Student: The target is nitrogen regulatory protein P-II from Pseudomonadota.

Target sequence: MQKHEAKRVEIMIETVMLRRLTEALQSADVTGWSVLPVLGGSGRSGTWSREGQISRGTGMVQVVCLIRPEKLEPLLEAVYLVVERHIGVISVSDVKVLRAERF

Starting minibinder: SALSAFFSAVISYAEENGLTGLFLQHSSYYDDDDYDDDDDDYRDYSIRINASDANGNVAAIFTATRKGGKFRSSRTDLR

Predicted structure:
Amino acid sequence: MQKHEAKRVEIMIETVMLRRLTEALQSADVTGWSVLPVLGGSGRSGTWSREGQISRGTGMVQVVCLIRPEKLEPLLEAVYLVVERHIGVISVSDVKVLRAERF
Amino acid sequence: SALSAFFSAVISYAEENGLTGLFLQHSSYYDDDDYDDDDDDYRDYSIRINASDANGNVAAIFTATRKGGKFRSSRTDLR
Repeated sequence: MQKHEAKRVEIMIETVMLRRLTEALQSADVTGWSVLPVLGGSGRSGTWSREGQISRGTGMVQVVCLIRPEKLEPLLEAVYLVVERHIGVISVSDVKVLRAERF
Repeated sequence: SALSAFFSAVISYAEENGLTGLFLQHSSYYDDDDYDDDDDDYRDYSIRINASDANGNVAAIFTATRKGGKFRSSRTDLR
């Protein structure tokens, strides 16, 4: 069984920005991602949000990609410029990928 | 760029210290004059990255700001 060290990158952004985000991922040589609709949620810094707020409508998506660790820095540089003026969250985790042929 | 160097420093610190999770939150702020500026390199921004260990505990917080063309960054150790 082959295990690959990888980074799981999750990017939550406004739906209208999805095309710009995927172009940025392609420019960073990221060729695989999944897009998940966001049905609702809440989040903010603890000092800003007293109660969470669910975004009305279907304005947000989550993009998930599994990448080799060396792609993380160019990925962050490329995608930050897409999200910098909009609501956006990026999270990164260390994972092991079994049989990473598609990603 | 100063932003690229910041990301590189965060990633290196996390690897050296066994911090397996990064959470980047961007605070939305627009200044109309900055949006129409002649050079993207002078945009104002603020970034916060929490770096966490394998148990999910935040061990370091990195911040970066660019305001009026000046870049500043810092790390706060929590452990």

Tutor: Every structure and binding outcome here is a model's prediction, not a measurement.

Student: In the starting binder, Ile11 packs against target Leu72 and Glu73, and Tyr30 against target Arg85; Asp34 and Tyr35 lack steady contacts. Does Ile11→Met/Tyr30→Glu/Asp34→His/Tyr35→Gly give the target a stronger partner?

Tutor: No, a weaker one is predicted, with no reliable pose. Methionine may fit the target's helix less well, but the loop substitutions could also be responsible.

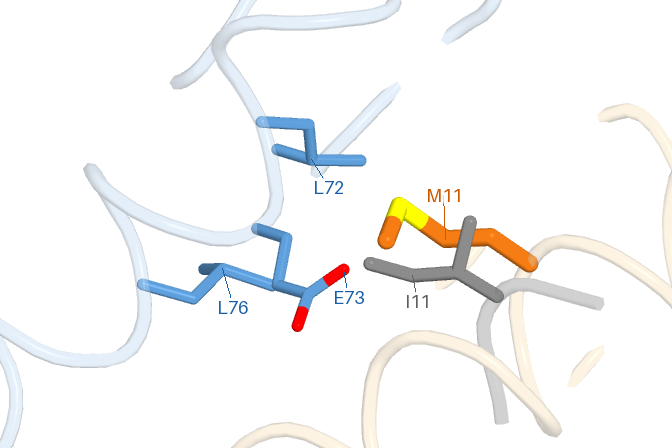
Binder Ile11→Met beside target Leu72, Glu73 and Leu76, with the old side chain gray, the new orange and target residues blue. Here and below, any dashes link polar atoms that lie close in one sampled model; the discussion ignores those that don't recur across predictions.

Student: Binder Leu3 touches target Tyr80, Phe7 touches target Leu76, Glu77 and Tyr80, and Phe23 touches target Val89 and Ser91. What is the expected effect of Leu3→Met/Phe7→His/Phe23→Arg?

Tutor: It is expected to diminish binding. The placement becomes uncertain, plausibly because polar groups replace two hydrophobic rings.

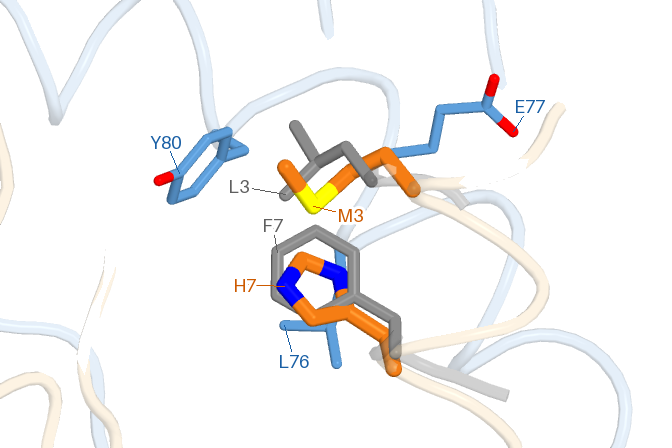
Binder Phe7→His/Leu3→Met beside target Leu76, Glu77 and Tyr80.

Student: Binder His26 contacts target Tyr80, Val83 and Glu84, Ile47 meets that same tyrosine, and Ala5 has no steady partner. Is Ala5→Glu/His26→Asn/Ile47→Val tighter, looser or the same?

Tutor: About the same in prediction, so the start remains the incumbent. Asn26 hydrogen-bonds to the target backbone at Val83, Glu84, His86 and Gly88. Target Tyr80 keeps binder residue 47 and gains Leu24 but loses Leu3, so gains and losses may cancel.

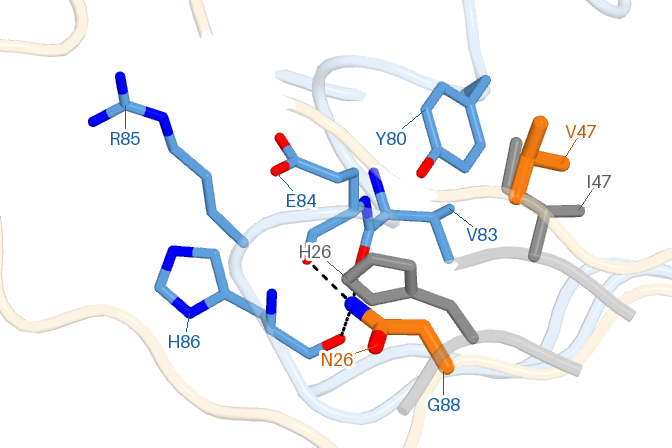
Binder His26→Asn/Ile47→Val beside target Tyr80, Val83, Glu84, His86 and Gly88.

Student: Binder Leu22 pairs backbones with target Val92 and packs against it, while Arg43 forms a salt bridge with target Glu84. How does Leu22→Met/Arg43→Met/Ile47→Gln affect the bound state?

Tutor: The modelled bound state is destabilised and poorly defined. Methionine cannot form that bridge, and glutamine may suit target Tyr80 less than a hydrophobic side chain.

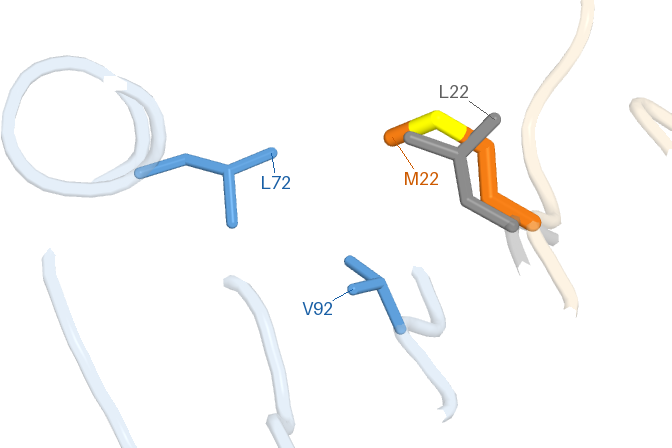
Binder Leu22→Met beside target Leu72 and Val92.

Student: Binder Ser4 hydrogen-bonds to target Glu73, Gly21 grazes target Val92, and Glu15 has no lasting contact. Is Ser4→Ala/Glu15→Asp/Gly21→Ser bad news for binding?

Tutor: No, the prediction is good news, and this becomes the incumbent. Ala4 gives up the hydrogen bond, but Asp15 forms a salt bridge with target Lys7, and binder Leu24 now reaches target Tyr80. The shorter acid may place its charge better, though its contribution isn't isolated.

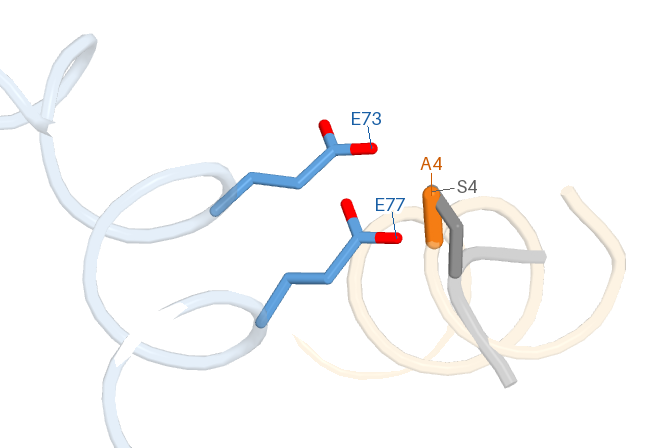
Binder Ser4→Ala beside target Glu73 and Glu77.

Student: Binder Leu24 also packs and pairs backbones with target Ile90, while Ser8 brushes target Glu73. Does Phe7→Trp/Ser8→Asn/Leu22→Tyr/Leu24→Gln make a stronger partner than the incumbent?

Tutor: No, a weaker one, by prediction, with no dependable placement. Larger rings may crowd the interface, and glutamine puts a polar group among hydrophobic neighbours.

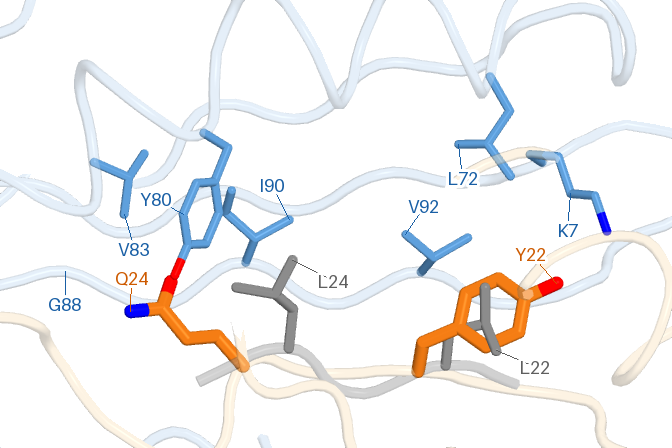
Binder Leu24→Gln/Leu22→Tyr beside target Leu72, Tyr80, Ile90 and Val92.

Student: Binder Thr20 pairs with target Asp94, as Leu22 does with target Val92; Tyr30 now has no steady contact. What should I expect from Thr20→Ser/Leu22→Ile/Tyr30→Asp?

Tutor: Diminished binding is expected. Both backbone pairings survive, but binder residues 22 and 24 lose their packing against target Val92 and Tyr80 respectively. Strand pairing apparently needs side-chain support.

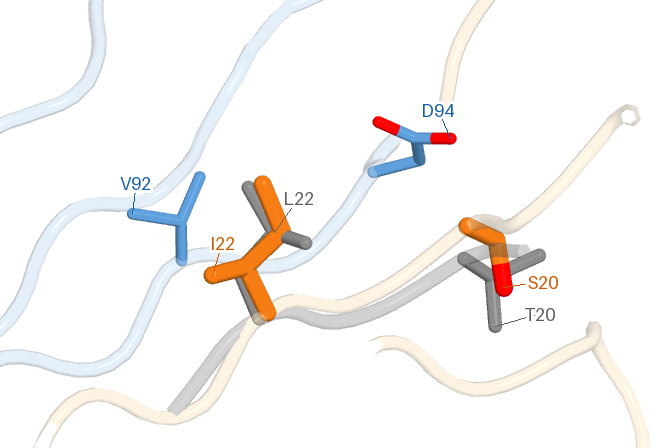
Binder Thr20→Ser/Leu22→Ile beside target Val92 and Asp94.

Student: Binder Asp33 forms a salt bridge with target Arg85, and Leu24 lies against target Tyr80 and Ile90. What is the verdict on Leu24→Phe/Tyr30→Phe/Asp33→Pro?

Tutor: Looser, as computed, and without a trustworthy pose. Proline removes the bridging charge, and phenylalanine may be too bulky at 24.

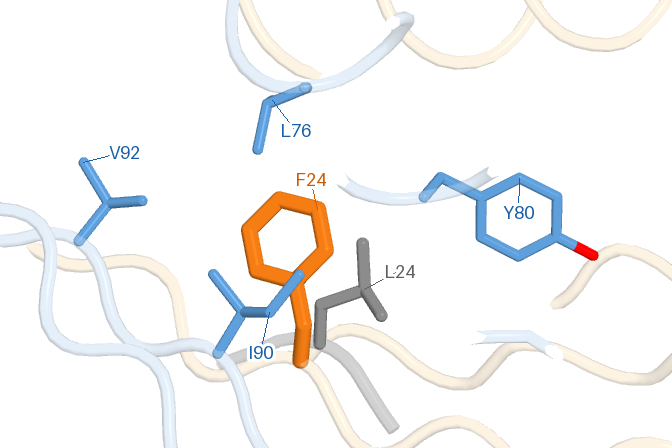
Binder Leu24→Phe beside target Leu76, Tyr80, Ile90 and Val92.

Student: Binder Phe7 rests on the target's helix and Phe23 on its strand. How would you characterise the bound state after Phe7→Leu/Phe23→Val/Asp33→Trp?

Tutor: It is predicted to be destabilised. Leu7 keeps target Leu76 and Glu77 but misses Tyr80, Val23 only skims the strand, and the bridge to target Arg85 disappears. The smaller side chains probably lack reach.

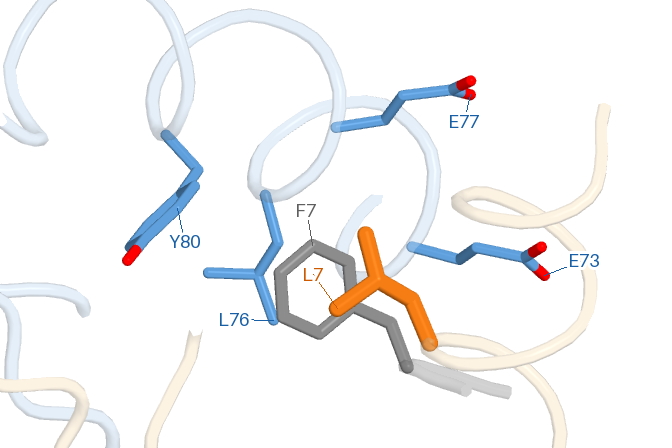
Binder Phe7→Leu beside target Glu73, Leu76, Glu77 and Tyr80.

Student: Binder Ile11 sits against target Leu72 and Glu73, while Thr20 and Leu22 pair with the target's strand. Is Ile11→Glu/Thr20→Ser/Leu22→Ile bad news?

Tutor: Yes, very bad news for predicted binding, and no clear pose emerges. The two strand substitutions appeared earlier in a milder loss, which casts suspicion on Glu11, an acid beside the target's Glu73.

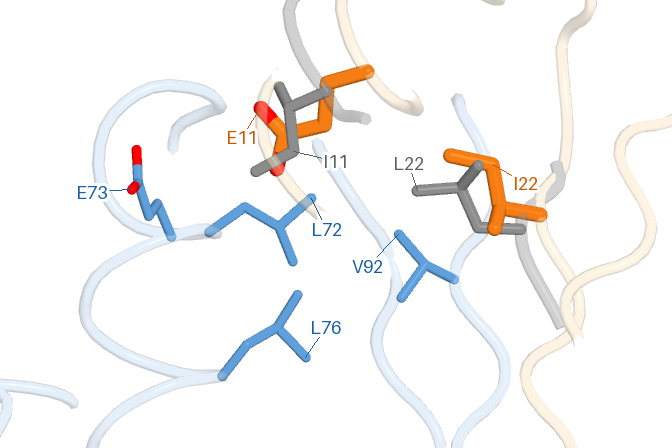
Binder Ile11→Glu/Leu22→Ile beside target Leu72, Glu73, Leu76 and Val92.

Student: Binder Phe7, Phe23 and Leu24 together cover target Leu76, Tyr80, Val89 and Ile90. Does Phe7→Asp/Phe23→Gln/Leu24→Glu give a stronger partner?

Tutor: No, a far weaker one in the model, which cannot place it reliably. Burying acids against this largely hydrophobic surface is probably costly.

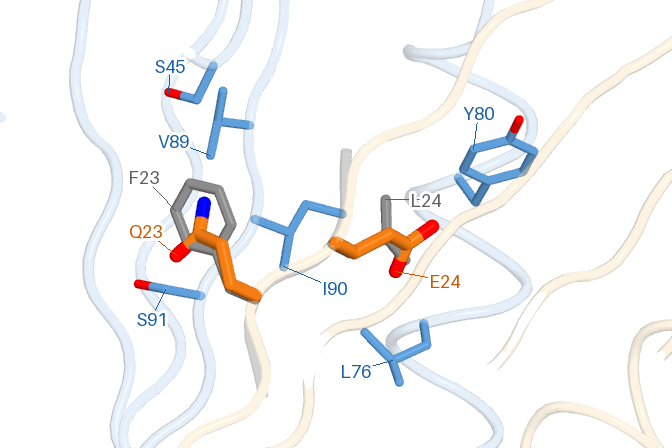
Binder Leu24→Glu/Phe23→Gln, laid onto the incumbent's pose, beside target Leu76, Tyr80, Val89 and Ile90.

Student: Binder Leu22 and Leu24 meet target Val92 and Ile90, while the binder's Asp44 has no regular partner. What effect is expected of Leu22→Asp/Leu24→Phe/Asp44→Tyr?

Tutor: It is expected to diminish binding greatly. The contacts are uncertain, but aspartate is a poor strand former and probably a poor neighbour for target Val92.

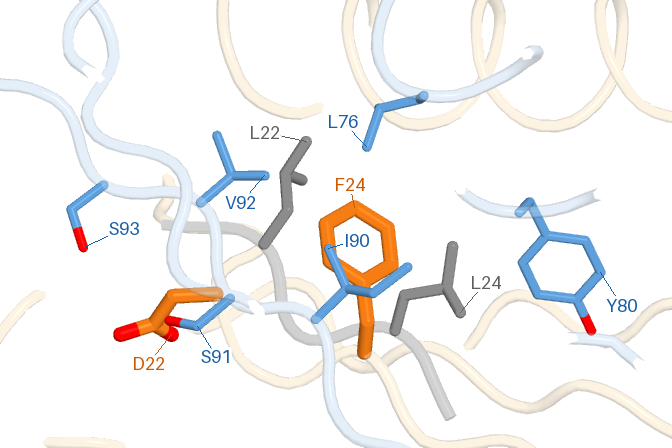
Binder Leu24→Phe/Leu22→Asp beside target Leu76, Tyr80, Ile90 and Val92.

Student: Binder Asp15 bridges to target Lys7, and binder Leu24 and Ile47 share target Tyr80. Is Asp15→Tyr/Leu24→Val/Ile47→Ser tighter, looser or the same?

Tutor: Far looser, by prediction, with no settled pose. The bridging charge is gone, and two smaller side chains may leave that tyrosine poorly covered.

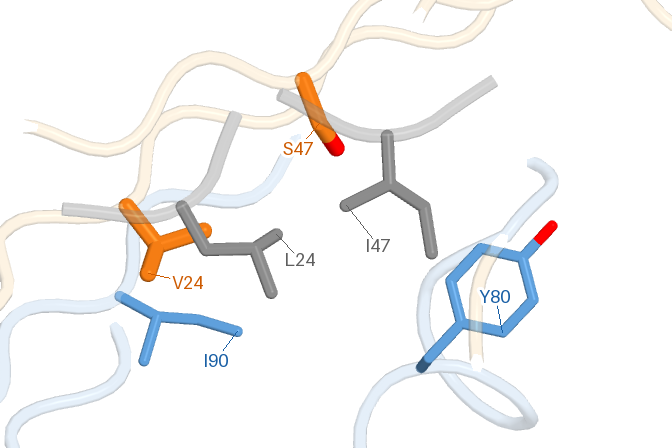
Binder Leu24→Val/Ile47→Ser beside target Tyr80 and Ile90.

Student: Binder Gln25 grazes target Ser45 and Gly46, while binder Leu22 and Ile47 contact target Val92 and Tyr80. What does Leu22→Trp/Gln25→Lys/Ile47→Tyr do to the bound state?

Tutor: The computed bound state is strongly destabilised, its geometry unclear. Large aromatics may overfill spaces that suit aliphatic side chains.

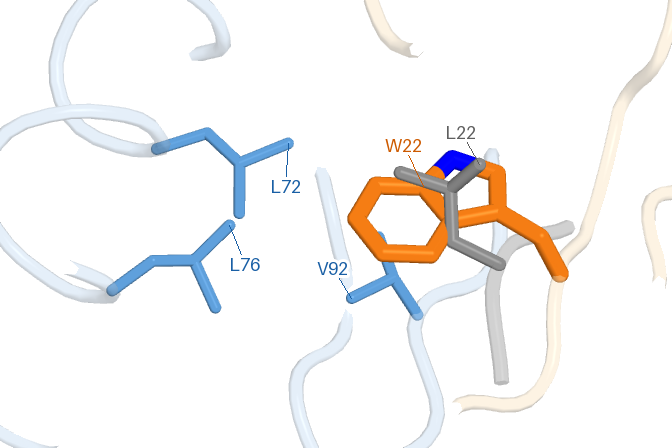
Binder Leu22→Trp beside target Leu72, Leu76 and Val92.

Student: Binder Ser8 and Ile11 lie by target Glu73, and Leu24 by target Ile90. Is Ser8→Glu/Ile11→Ser/Leu24→Phe/Tyr30→Phe bad news?

Tutor: Yes, predicted binding falls sharply. Without a credible pose, I can only infer causes: repulsion at 8, lost hydrophobic packing at 11, or crowding at 24.

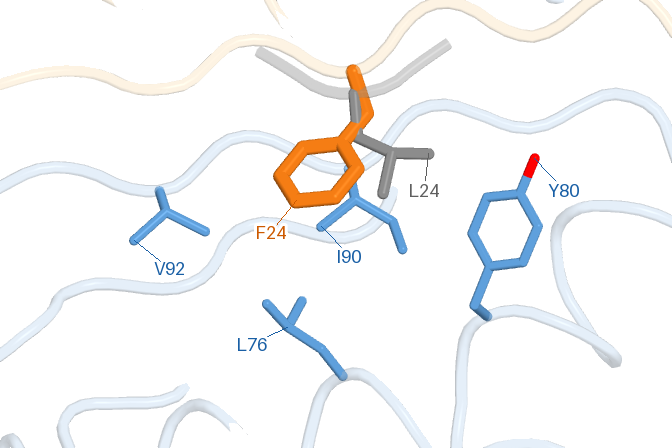
Binder Leu24→Phe beside target Leu76, Tyr80, Ile90 and Val92.

Student: Binder Ala4 lightly touches target Glu73 and Glu77, His26 contacts target Tyr80 and Glu84, and Arg43 bridges to that Glu84. Does Ala4→Arg/His26→Asn/Arg43→His give a stronger partner?

Tutor: Yes, a stronger one is predicted, and it becomes the incumbent. Arg4 lies along target Glu73 and Glu77, forming a salt bridge with the latter. Asn26 again bonds to the target backbone, while His43 loses the bridge. Since Asn26 appeared earlier without net gain, Arg4 is a plausible contributor, though not an isolated one.

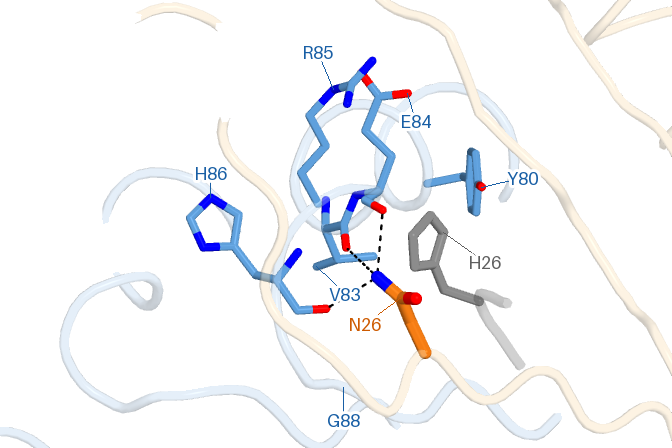
Binder His26→Asn beside target Tyr80, Val83, Glu84, His86 and Gly88.

Student: Binder Phe23 now rests on target Val89, binder Leu24 and Ile47 on target Tyr80, and His43 scarcely reaches target Glu84 and Arg85. What is the expected effect of Phe23→Leu/Leu24→Ile/His43→Arg/Ile47→Val?

Tutor: It is expected to enhance binding greatly, and all four substitutions are kept. The pose shifts: Ile24 packs against target Leu76, Tyr80 and Ile90, Arg43 regains its bridge to target Glu84, and Leu23 and Val47 retain their predecessors' partners. Isoleucine favours strands and may fill this space better, but the credit belongs to the combination.

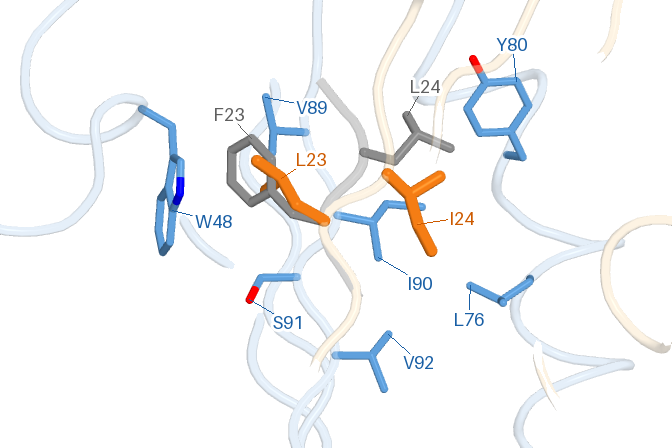
Binder Leu24→Ile/Phe23→Leu beside target Leu76, Tyr80, Val89 and Ile90.

Student: Which design is best overall?

Tutor: This last one, with a confidently modelled interface and far better predicted binding than the start. It carries Ser4→Arg/Glu15→Asp/Gly21→Ser/Phe23→Leu/Leu24→Ile/His26→Asn/Ile47→Val.

Final sequence: SALRAFFSAVISYADENGLTSLLIQNSSYYDDDDYDDDDDDYRDYSVRINASDANGNVAAIFTATRKGGKFRSSRTDLR

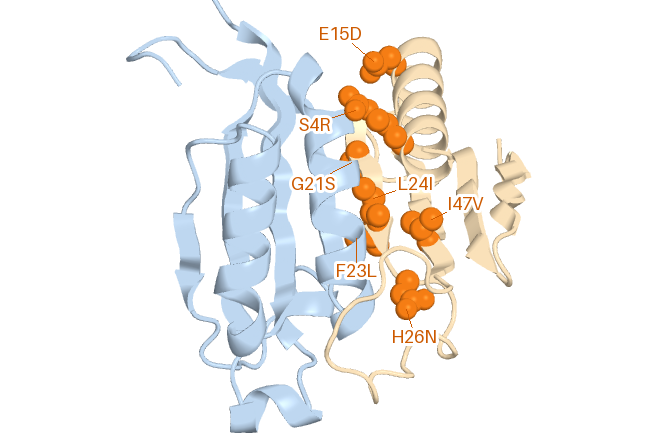
The final complex, target pale blue and binder pale orange, with side chains that differ from the start as orange spheres.

Student: What does this target want from a binder?

Tutor: The predictions favour a strand whose residues 20, 22 and 24 pair with target Asp94, Val92 and Ile90, carrying medium-sized hydrophobic side chains: Leu22, Leu23 and Ile24. Binder Phe7, Ile11 and valine or isoleucine at 47 cover the target's helix from Leu72 to Tyr80. Around that core they favour complementary charges: Arg4 for target Glu73 and Glu77, Asp15 for target Lys7, and Arg43 for target Glu84, with binder Asn26 adding hydrogen bonding.

They disfavour polar or charged replacements at binder positions 7, 11, 22 to 24 and 47, and aromatics at 22, 24 and 47. Every design replacing Phe7, Ile11 or Leu22 fares worse, although substitutions come in groups, so each single-position preference remains an inference.